# Replacements in an antibody Fv designed against HigA

Target, killer suppression protein HigA: MLVKYENKKIEDICFDKRKMVQKLGQRQSKKLTQRLNEIKASDNLAILSMLPAPRCHQLKGKRDNQFAVDLVHPFRLIFEPYHDPMPLKSDGGFDLSKITTILIIEVVDYHD

Starting Fv, with heavy (HC) and light (LC) chains each numbered sequentially: VH: QVQLQESGPGLVKPSQTLSLTCSFSGFSLTTSGLAVGWIRQPSGKGLEWLAYIYYEGETDYNPSLKSRLTISKDTSKNQVSLKITSVTAADTAVYFCARARRGFLQYWGQGTLVTVSS VL: DIQMTQSTSSLSASVGDRVTITCRASQRIRKKLAWYQQKPGKAVKLLIYYASNLRSGVPSRFSGSGSGTDYTLTISSLQQEDFATYFCQQAKSGTATFGQGTKLEIK

Co-folded model of the target and the binder:
């Protein structure tokens, strides 16, 4: 999938290895790099969601337009679909097989 | 055939609590991703969002009004209720309920007028 | 707290005109923007969501565009039934705020 970044801060964390390690530490940085590579190698969000280790899932409630993949517990990488127009099914849910571009939002200590 | 209908007291005296009920059909507020919200419109003015209640029971409130608002649901009756405490003339408005998904208000009721007057 | 500004409160136009209504957010809203139509005595109608997604059953003369903080609703050829008040609304993260509305009137 094509990967975009919400702002310069998250882009630097994801792109600059020194800033990534400084911000997240070695263990989270290795996992973040692995997750970014898996995202880029997946043709669409449906394929990414089939991988067991990332545990990719849609968030609930007010964040149900966002998705998470696991880093090292309890940290997650948060992202959302980035399309114009947005690919939706007739029931209003995301059409994951048509989501090919995502926007990286943040790395967060997230408890579900 | 999603439908929502507001019901309320019509007239409320200042300092009292305003209670509103949204009765809906064609969906259940147990369906994942759905919320019901309340929006008001004073005569000749814009729309003001008041609150959401989500399918899992989470709530969100307009920060400027949060201390006066309580939203609740009865999923067995397909109803959502809103209470506004300590009302004043500034609370005079048409009150709408609406079904939301991802914050987009897909279906609206016709609205109910509430007048706050002594 | 995200504020939505519609700088034009009233707009006069004729049937057949191309009309553009603008909306500005106080911060970036990631295209989480809706447009609504309101007519007296009728339920409010969602026209556009995600800034550019046309709702099923809405005429194709309506279109939405924009990104970041600046968004527009366009009616390509105004019809008699399009005279109404139009509101933008942000849908970012658990809150909703509306623009002040733009009333579209017959010239």
């Amino acid at each position: 999938m094509l990967v975009k970044y919400e702002n310069k801060k998250i882009e630097d964390i994801c792109f600059d290895k020194r800033k990534m390690v400084q911000k997240l530490g070695q263990r989270q940085s290795k996992k973040l790099t692995q997750r970014l590579n898996e995202i880029k190698a997946s043709d669409n969000l449906a394929i990414l969601s089939m991988l067991p280790a990332p545990r990719c899932h849609q968030l609930k409630g007010k964040r149900d337009n966002q998705f998470a993949v696991d880093l090292v517990h309890p940290f997650r990488l948060i992202f959302e679909p980035y399309h114009d127009p947005m690919p939706l099914k007739s029931d209003g849910g995301f059409d994951l097989s048509k989501i090919t571009t995502i926007l990286i939002i943040e790395v967060v200590d997230y408890h579900d | 055939q999603v439908q929502l209908q507001e019901s309320g007291p019509g007239l409320v005296k200042p300092s009292q609590t305003l209670s509103l009920t949204c009765s809906f059909s064609g969906f259940s507020l147990t369906t994942s991703g759905l919320a019901v919200g309340w929006i008001r419109q004073p005569s000749g003015k814009g729309l003001e969002w008041l609150a959401y209640i989500y399918y899992e029971g989470e709530t969100d409130y307009n920060p400027s009004l949060k201390s006066r608002l309580t939203i609740s649901k009865d999923t067995s009756k397909n109803q959502v209720s809103l209470k506004i405490t300590s009302v004043t003339a500034a609370d005079t408005a048409v009150y709408f309920c609406a079904r939301a998904r991802r914050g987009f208000l897909q279906y609206w009721g016709q609205g109910t007028l509430v007048t706050v007057s002594s | 707290d995200i504020q939505m500004t519609q700088s034009t409160s009233s707009l006069s136009a004729s049937v057949g005109d191309r009309v553009t209504i603008t909306c500005r957010a106080s911060q970036r809203i990631r295209k989480k923007l809706a447009w609504y139509q309101q007519k007296p005595g009728k339920a409010v109608k969602l026209l556009i969501y995600y800034a550019s997604n046309l709702r099923s059953g809405v005429p194709s003369r309506f279109s939405g565009s924009g990104s970041g903080t600046d968004y527009t609703l366009t009616i390509s050829s105004l019809q008699q039934e399009d005279f109404a008040t139009y509101f933008c609304q942000q849908a970012k993260s658990g809150t909703a705020t509306f623009g002040q509305g733009t009333k579209l009137e017959i010239k």

All structures and binding effects described here are computed predictions rather than measurements.

## Variant 1: HC E56D/LC G94S

Is predicted complex formation favoured or disfavoured by HC E56D/LC G94S?

Prediction: Neither; it is about the same.

In CDR-H2, HC E56 hydrogen-bonds to the backbone of target G61, which the shorter aspartate only grazes. LC position 94, in CDR-L3, loses a faint contact with target K62, and HC Y54 and LC R30 lose some packing. These losses appear tolerable. The starting Fv remains the working design.

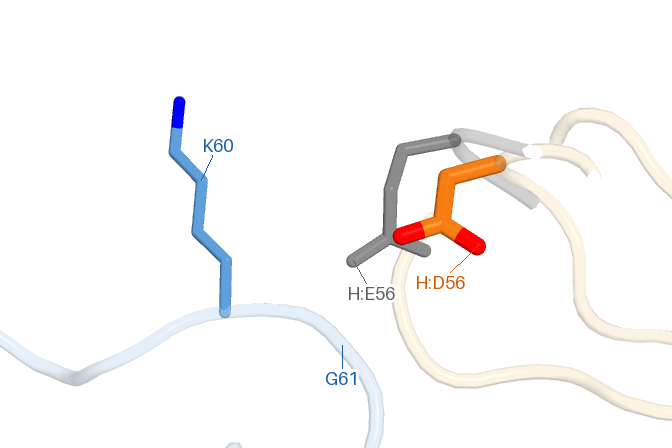
HC E56D beside target K60 and G61, with the old side chain gray, the new one orange and target residues blue. Only one of the repeated predictions is pictured each time, with dashes for its possible hydrogen bonds; only those that persist from model to model count as bonds in the text.

## Variant 2: HC G33Q

Does HC G33Q improve the predicted affinity?

Prediction: No, affinity is roughly steady.

The CDR-H1 glycine brushes target D64, whereas glutamine reaches out to hydrogen-bond with target Q58. Meanwhile, the salt bridge from HC D60 to target K62 disappears, perhaps offsetting the gain. The replacement is not kept.

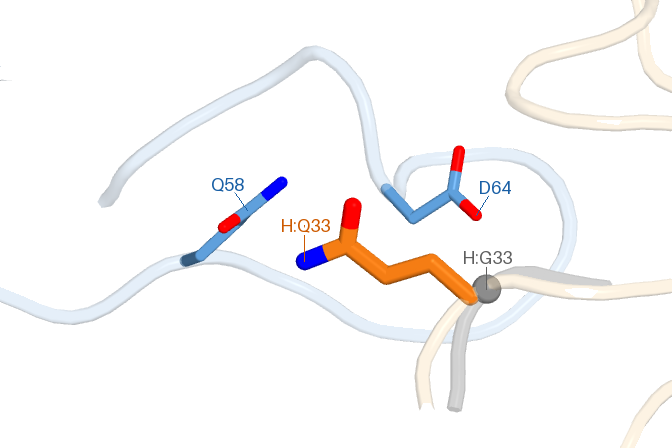
HC G33Q with target Q58 and D64.

## Variant 3: LC Y50N

Does LC Y50N weaken or strengthen modelled binding?

Prediction: It weakens binding greatly.

LC Y50, in CDR-L2, rests against target M86 and L88. With asparagine, the Fv cannot be placed reliably on the target. A small polar amide is probably a poor substitute for an aromatic ring on this hydrophobic patch. Tyrosine stays.

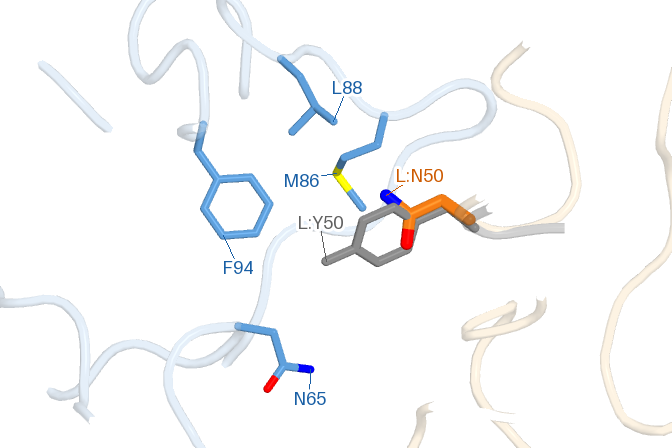
LC Y50N with target N65, M86, L88 and F94.

## Variant 4: LC Y50R/S52G

True or false: with LC Y50R/S52G, the Fv is expected to bind less well than the working design.

Prediction: True, far less well.

The pair removes both the ring against target M86 and L88 and the CDR-L2 hydroxyl that hydrogen-bonds to target D84. No dependable binding arrangement emerges. Arginine brings charge to a hydrophobic surface and glycine may loosen the loop, so either could be responsible. Neither is kept.

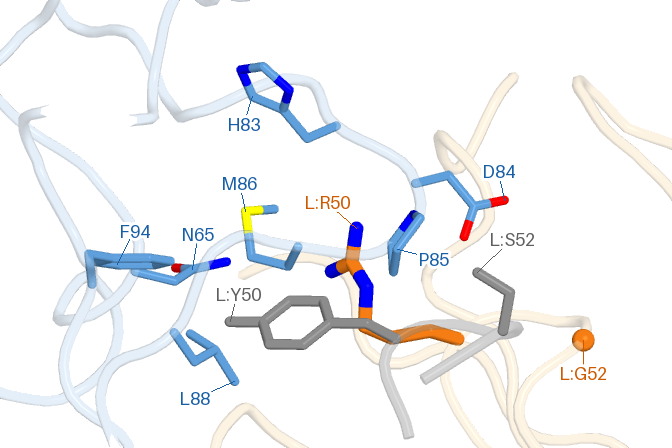
LC Y50R/S52G with target residues including D84, M86 and L88.

## Variant 5: LC K32T

Is modelled complex formation favoured or disfavoured by LC K32T?

Prediction: Disfavoured.

LC K32, in CDR-L1, forms a salt bridge with target E80. Threonine is short and uncharged, so losing that pairing is a likely cause, although the variant's placement is too uncertain to show its contacts. Lysine stays.

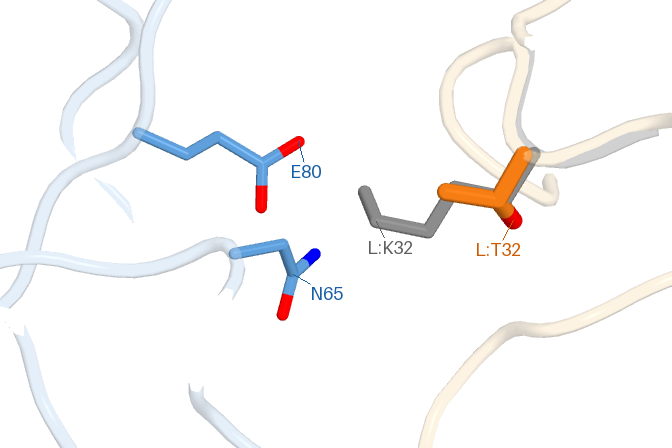
LC K32T with target N65 and E80.

## Variant 6: HC E58R/LC G94S

Can you tell whether HC E58R/LC G94S improves the computed affinity?

Prediction: Affinity drops.

HC E58, in CDR-H2, only skims target G61 and K62. Arginine settles against both, while HC Y54 loses its packing on them and HC D60 loses its salt bridge to target K62. LC position 94 remains in marginal contact with that lysine.

Arginine may crowd its neighbours and put unwelcome positive charge beside target K62. It is the likelier cause, since LC G94S is tolerated in variant 1, but it is not tested alone. Both are set aside.

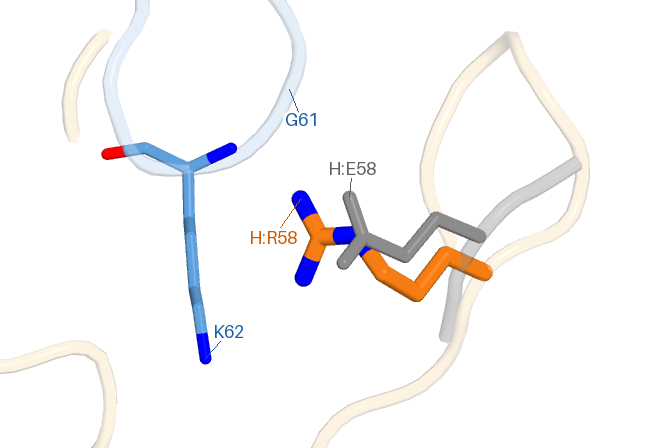
HC E58R with target G61 and K62.

## Variant 7: HC R101Y/LC R30G

Does HC R101Y/LC R30G weaken or strengthen predicted binding?

Prediction: It weakens binding sharply.

LC R30, in CDR-L1, forms salt bridges with target E6 and E80 and lies against target L103 and I105. HC R101, in CDR-H3, contacts target G92. The variant has no trustworthy pose. Glycine supplies neither the charge nor the reach of arginine, which could explain the loss, but the tyrosine may also contribute. Both arginines stay.

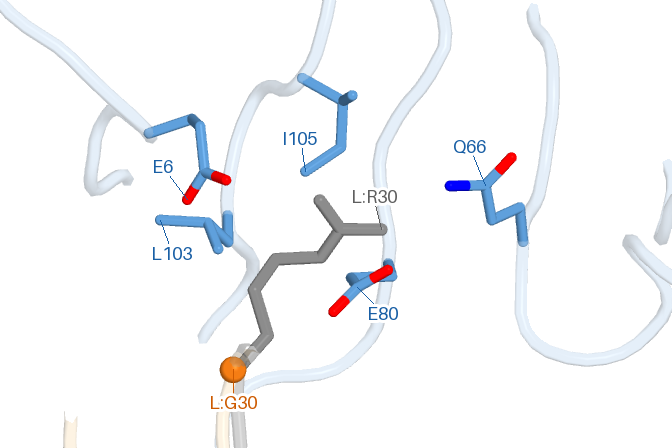
LC R30G, overlaid on the earlier design's pose, with target E6, Q66, E80, L103 and I105.

## Variant 8: HC R102Q

True or false: with HC R102Q, modelled binding falls below that of the working design.

Prediction: False; it binds better.

HC R102, in CDR-H3, lies against target N65 and F94 and hydrogen-bonds to the backbone of target G92. Glutamine keeps only the F94 contact, but its neighbours now engage target D91: HC R101 through packing and a salt bridge, and HC Q106 through a hydrogen bond to the backbone.

Removing one of two adjacent positive charges may let the loop settle differently. That seems to outweigh the contacts lost by HC Y54 and D60 with target K62, and by LC R30 with target L103. This variant becomes the working design.

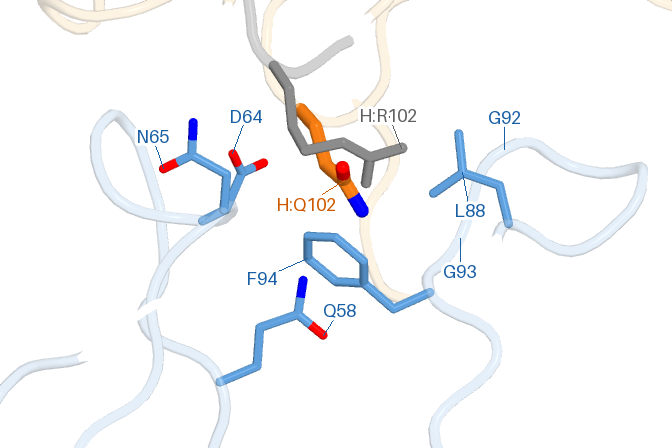
HC R102Q with target residues including N65, G92 and F94.

## Variant 9: HC G57D/LC K92F

Does HC G57D/LC K92F favour or disfavour predicted complex formation?

Prediction: It favours it.

Neither HC position 57 in CDR-H2 nor LC position 92 in CDR-L3 touches the target consistently, before or after. Contacts do not explain the gain, and neither replacement can be credited alone. Both enter the working design.

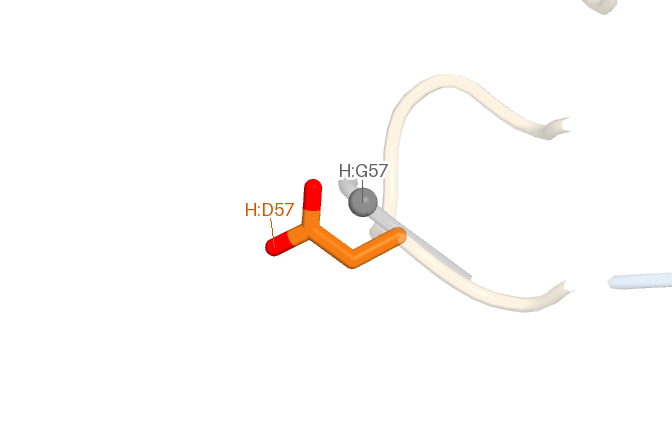
HC G57D, with no target residue close enough to draw.

## Variant 10: LC N53Y

Would you expect LC N53Y to improve affinity?

Prediction: No, affinity drops steeply.

LC N53, in CDR-L2, sits against target M86 and hydrogen-bonds to its backbone. With tyrosine, no convincing complex emerges. The bulky ring probably cannot fit where the compact amide makes its bond. Asparagine stays.

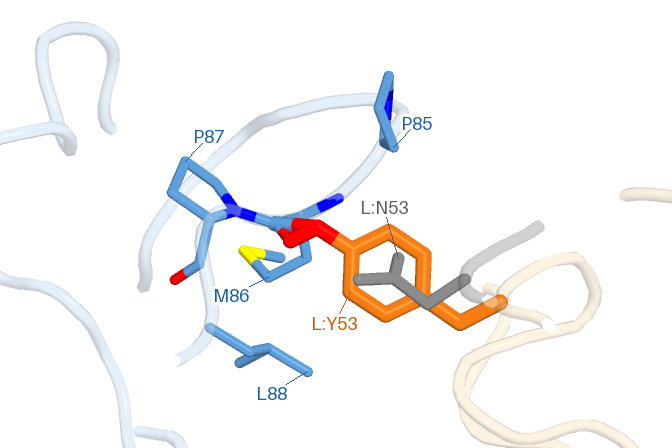
LC N53Y with target P85, M86, P87 and L88.

## Variant 11: HC E56A/R101M

Does HC E56A/R101M weaken or strengthen computed binding?

Prediction: It weakens binding greatly.

In the working design, HC E56 contacts target K60 and hydrogen-bonds to the backbone of target G61. HC R101 lies along target D91 and G92, holding D91 by a salt bridge and a backbone hydrogen bond. Alanine and methionine side chains cannot reproduce these polar interactions, and the variant's pose is uncertain. The two effects cannot be separated, and neither replacement is kept.

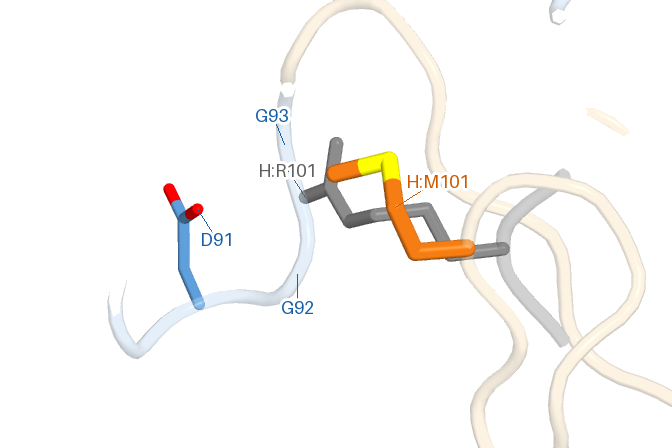
HC R101M with target D91, G92 and G93.

## Variant 12: HC S32P

True or false: with HC S32P, the Fv is predicted to bind less well than the working design.

Prediction: False; it binds about as well.

Neither serine nor proline makes lasting target contact from this CDR-H1 position, and the loop seems to tolerate the more rigid residue. The working design keeps serine.

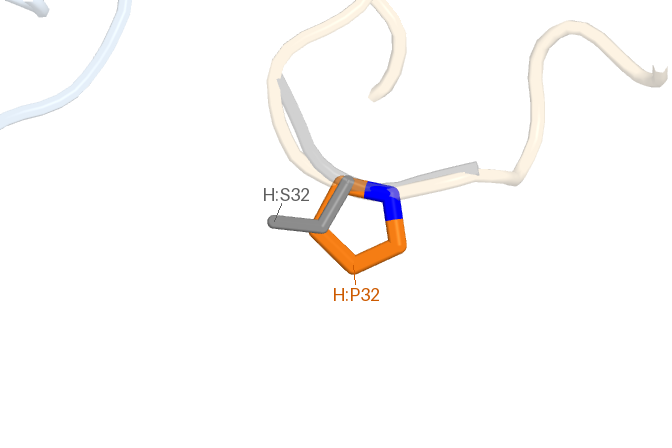
HC S32P, with no target residue near enough to show.

## Variant 13: LC K32T

In the updated working design, is predicted complex formation favoured or disfavoured by LC K32T?

Prediction: Disfavoured, as in variant 5.

Here LC K32 rests on target N65 and pairs with target E80. Threonine loses the salt bridge and only grazes N65. New packing, of HC Q102 on target D64 and LC R30 on target I105, does not compensate, suggesting that the charge pair matters in both backgrounds. Lysine stays.

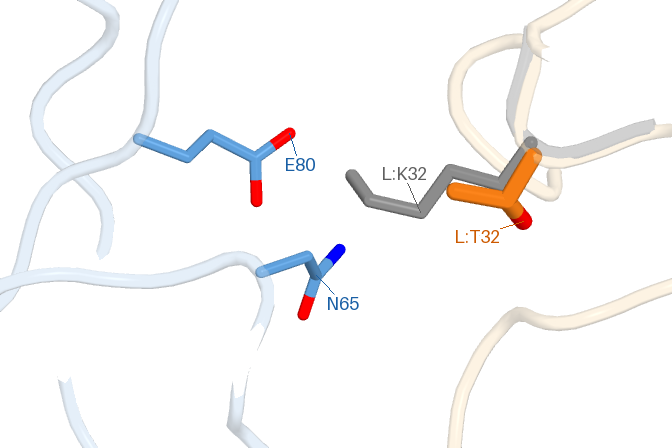
LC K32T beside target N65 and E80.

## Variant 14: LC R55H/T95P

Does LC R55H/T95P improve the modelled affinity?

Prediction: Yes, affinity improves.

LC positions 55 in CDR-L2 and 95 in CDR-L3 have no persistent target contact in either design, and LC K32 loses its packing on target N65. The contacts therefore leave the gain unexplained, though either replacement might influence loop shape. Both join the working design.

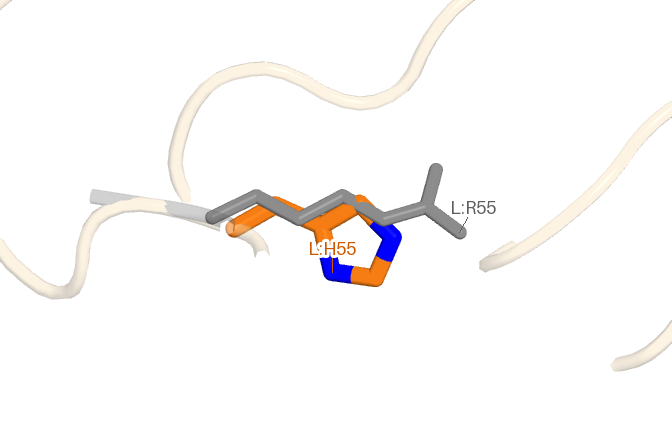
LC R55H, with no target residue close enough to draw.

## Variant 15: HC E56D/LC K31L

Does HC E56D/LC K31L weaken or strengthen predicted binding?

Prediction: It weakens binding by a large margin.

LC K31, in CDR-L1, forms a salt bridge with target D84; leucine touches that aspartate without balancing its charge. HC D56 loses the hydrogen bond to target G61 and only skims target K60 and G61. Because HC E56D is tolerated in variant 1, LC K31L is the stronger suspect, although the background differs. Neither is kept.

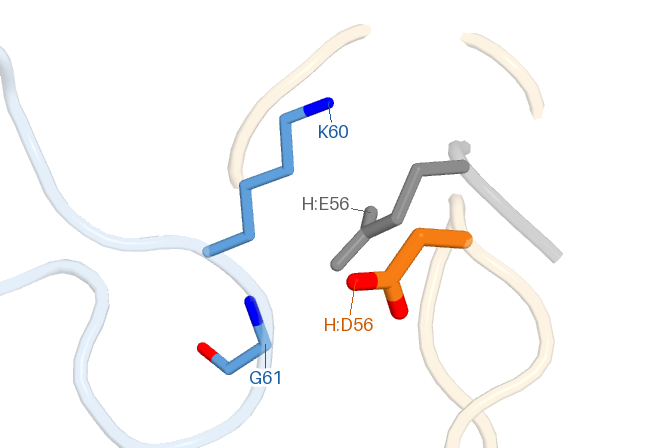
HC E56D with target K60 and G61.

## The resulting design: HC G57D/R102Q and LC R55H/K92F/T95P

Variant 14 is the best design overall. It is predicted to bind far better than the starting Fv, with a confidently modelled interface.

Its sequence: VH: QVQLQESGPGLVKPSQTLSLTCSFSGFSLTTSGLAVGWIRQPSGKGLEWLAYIYYEDETDYNPSLKSRLTISKDTSKNQVSLKITSVTAADTAVYFCARARQGFLQYWGQGTLVTVSS VL: DIQMTQSTSSLSASVGDRVTITCRASQRIRKKLAWYQQKPGKAVKLLIYYASNLHSGVPSRFSGSGSGTDYTLTISSLQQEDFATYFCQQAFSGPATFGQGTKLEIK

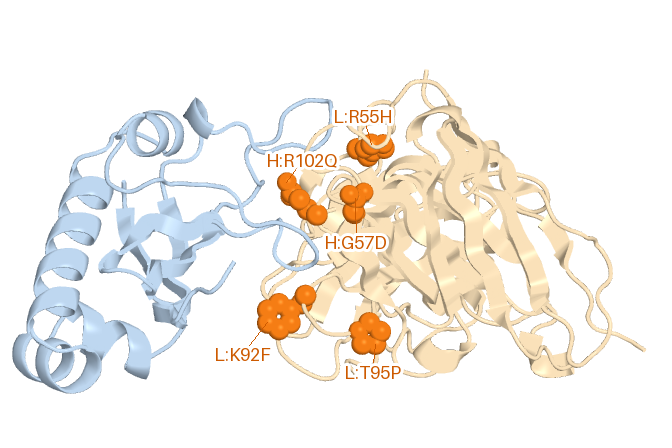
The whole final complex, with the target pale blue, the binder pale orange and side chains that differ from the start as orange spheres.

## What HigA wants from a binder

The predictions favour long, positive side chains in CDR-L1 facing the target's acidic residues: LC R30 for target E6 and E80, LC K31 for target D84, and LC K32 for target E80. The evidence is most direct for LC K32, the only one replaced alone.

In CDR-L2, they favour an aromatic ring at LC Y50 against target M86, L88 and F94, with LC Y49 alongside. Small polar residues complete this patch: LC S52 hydrogen-bonds to target D84, and LC N53 to the backbone of target M86.

In CDR-H3, they favour neutral glutamine over arginine at HC position 102, with HC R101 and Q106 engaging target D91. HC Y54 and E56 meet the target around G61, though individual contacts there seem more dispensable. The pairs HC G57D/LC K92F and LC R55H/T95P improve predicted binding without steady target contact.

The predictions argue against removing the CDR-L1 charges, putting a small polar residue at LC position 50 or a bulky ring at LC position 53, and stripping the polar groups from HC E56 and R101 together. Arginine at HC position 58, beside target K62, is probably also best avoided.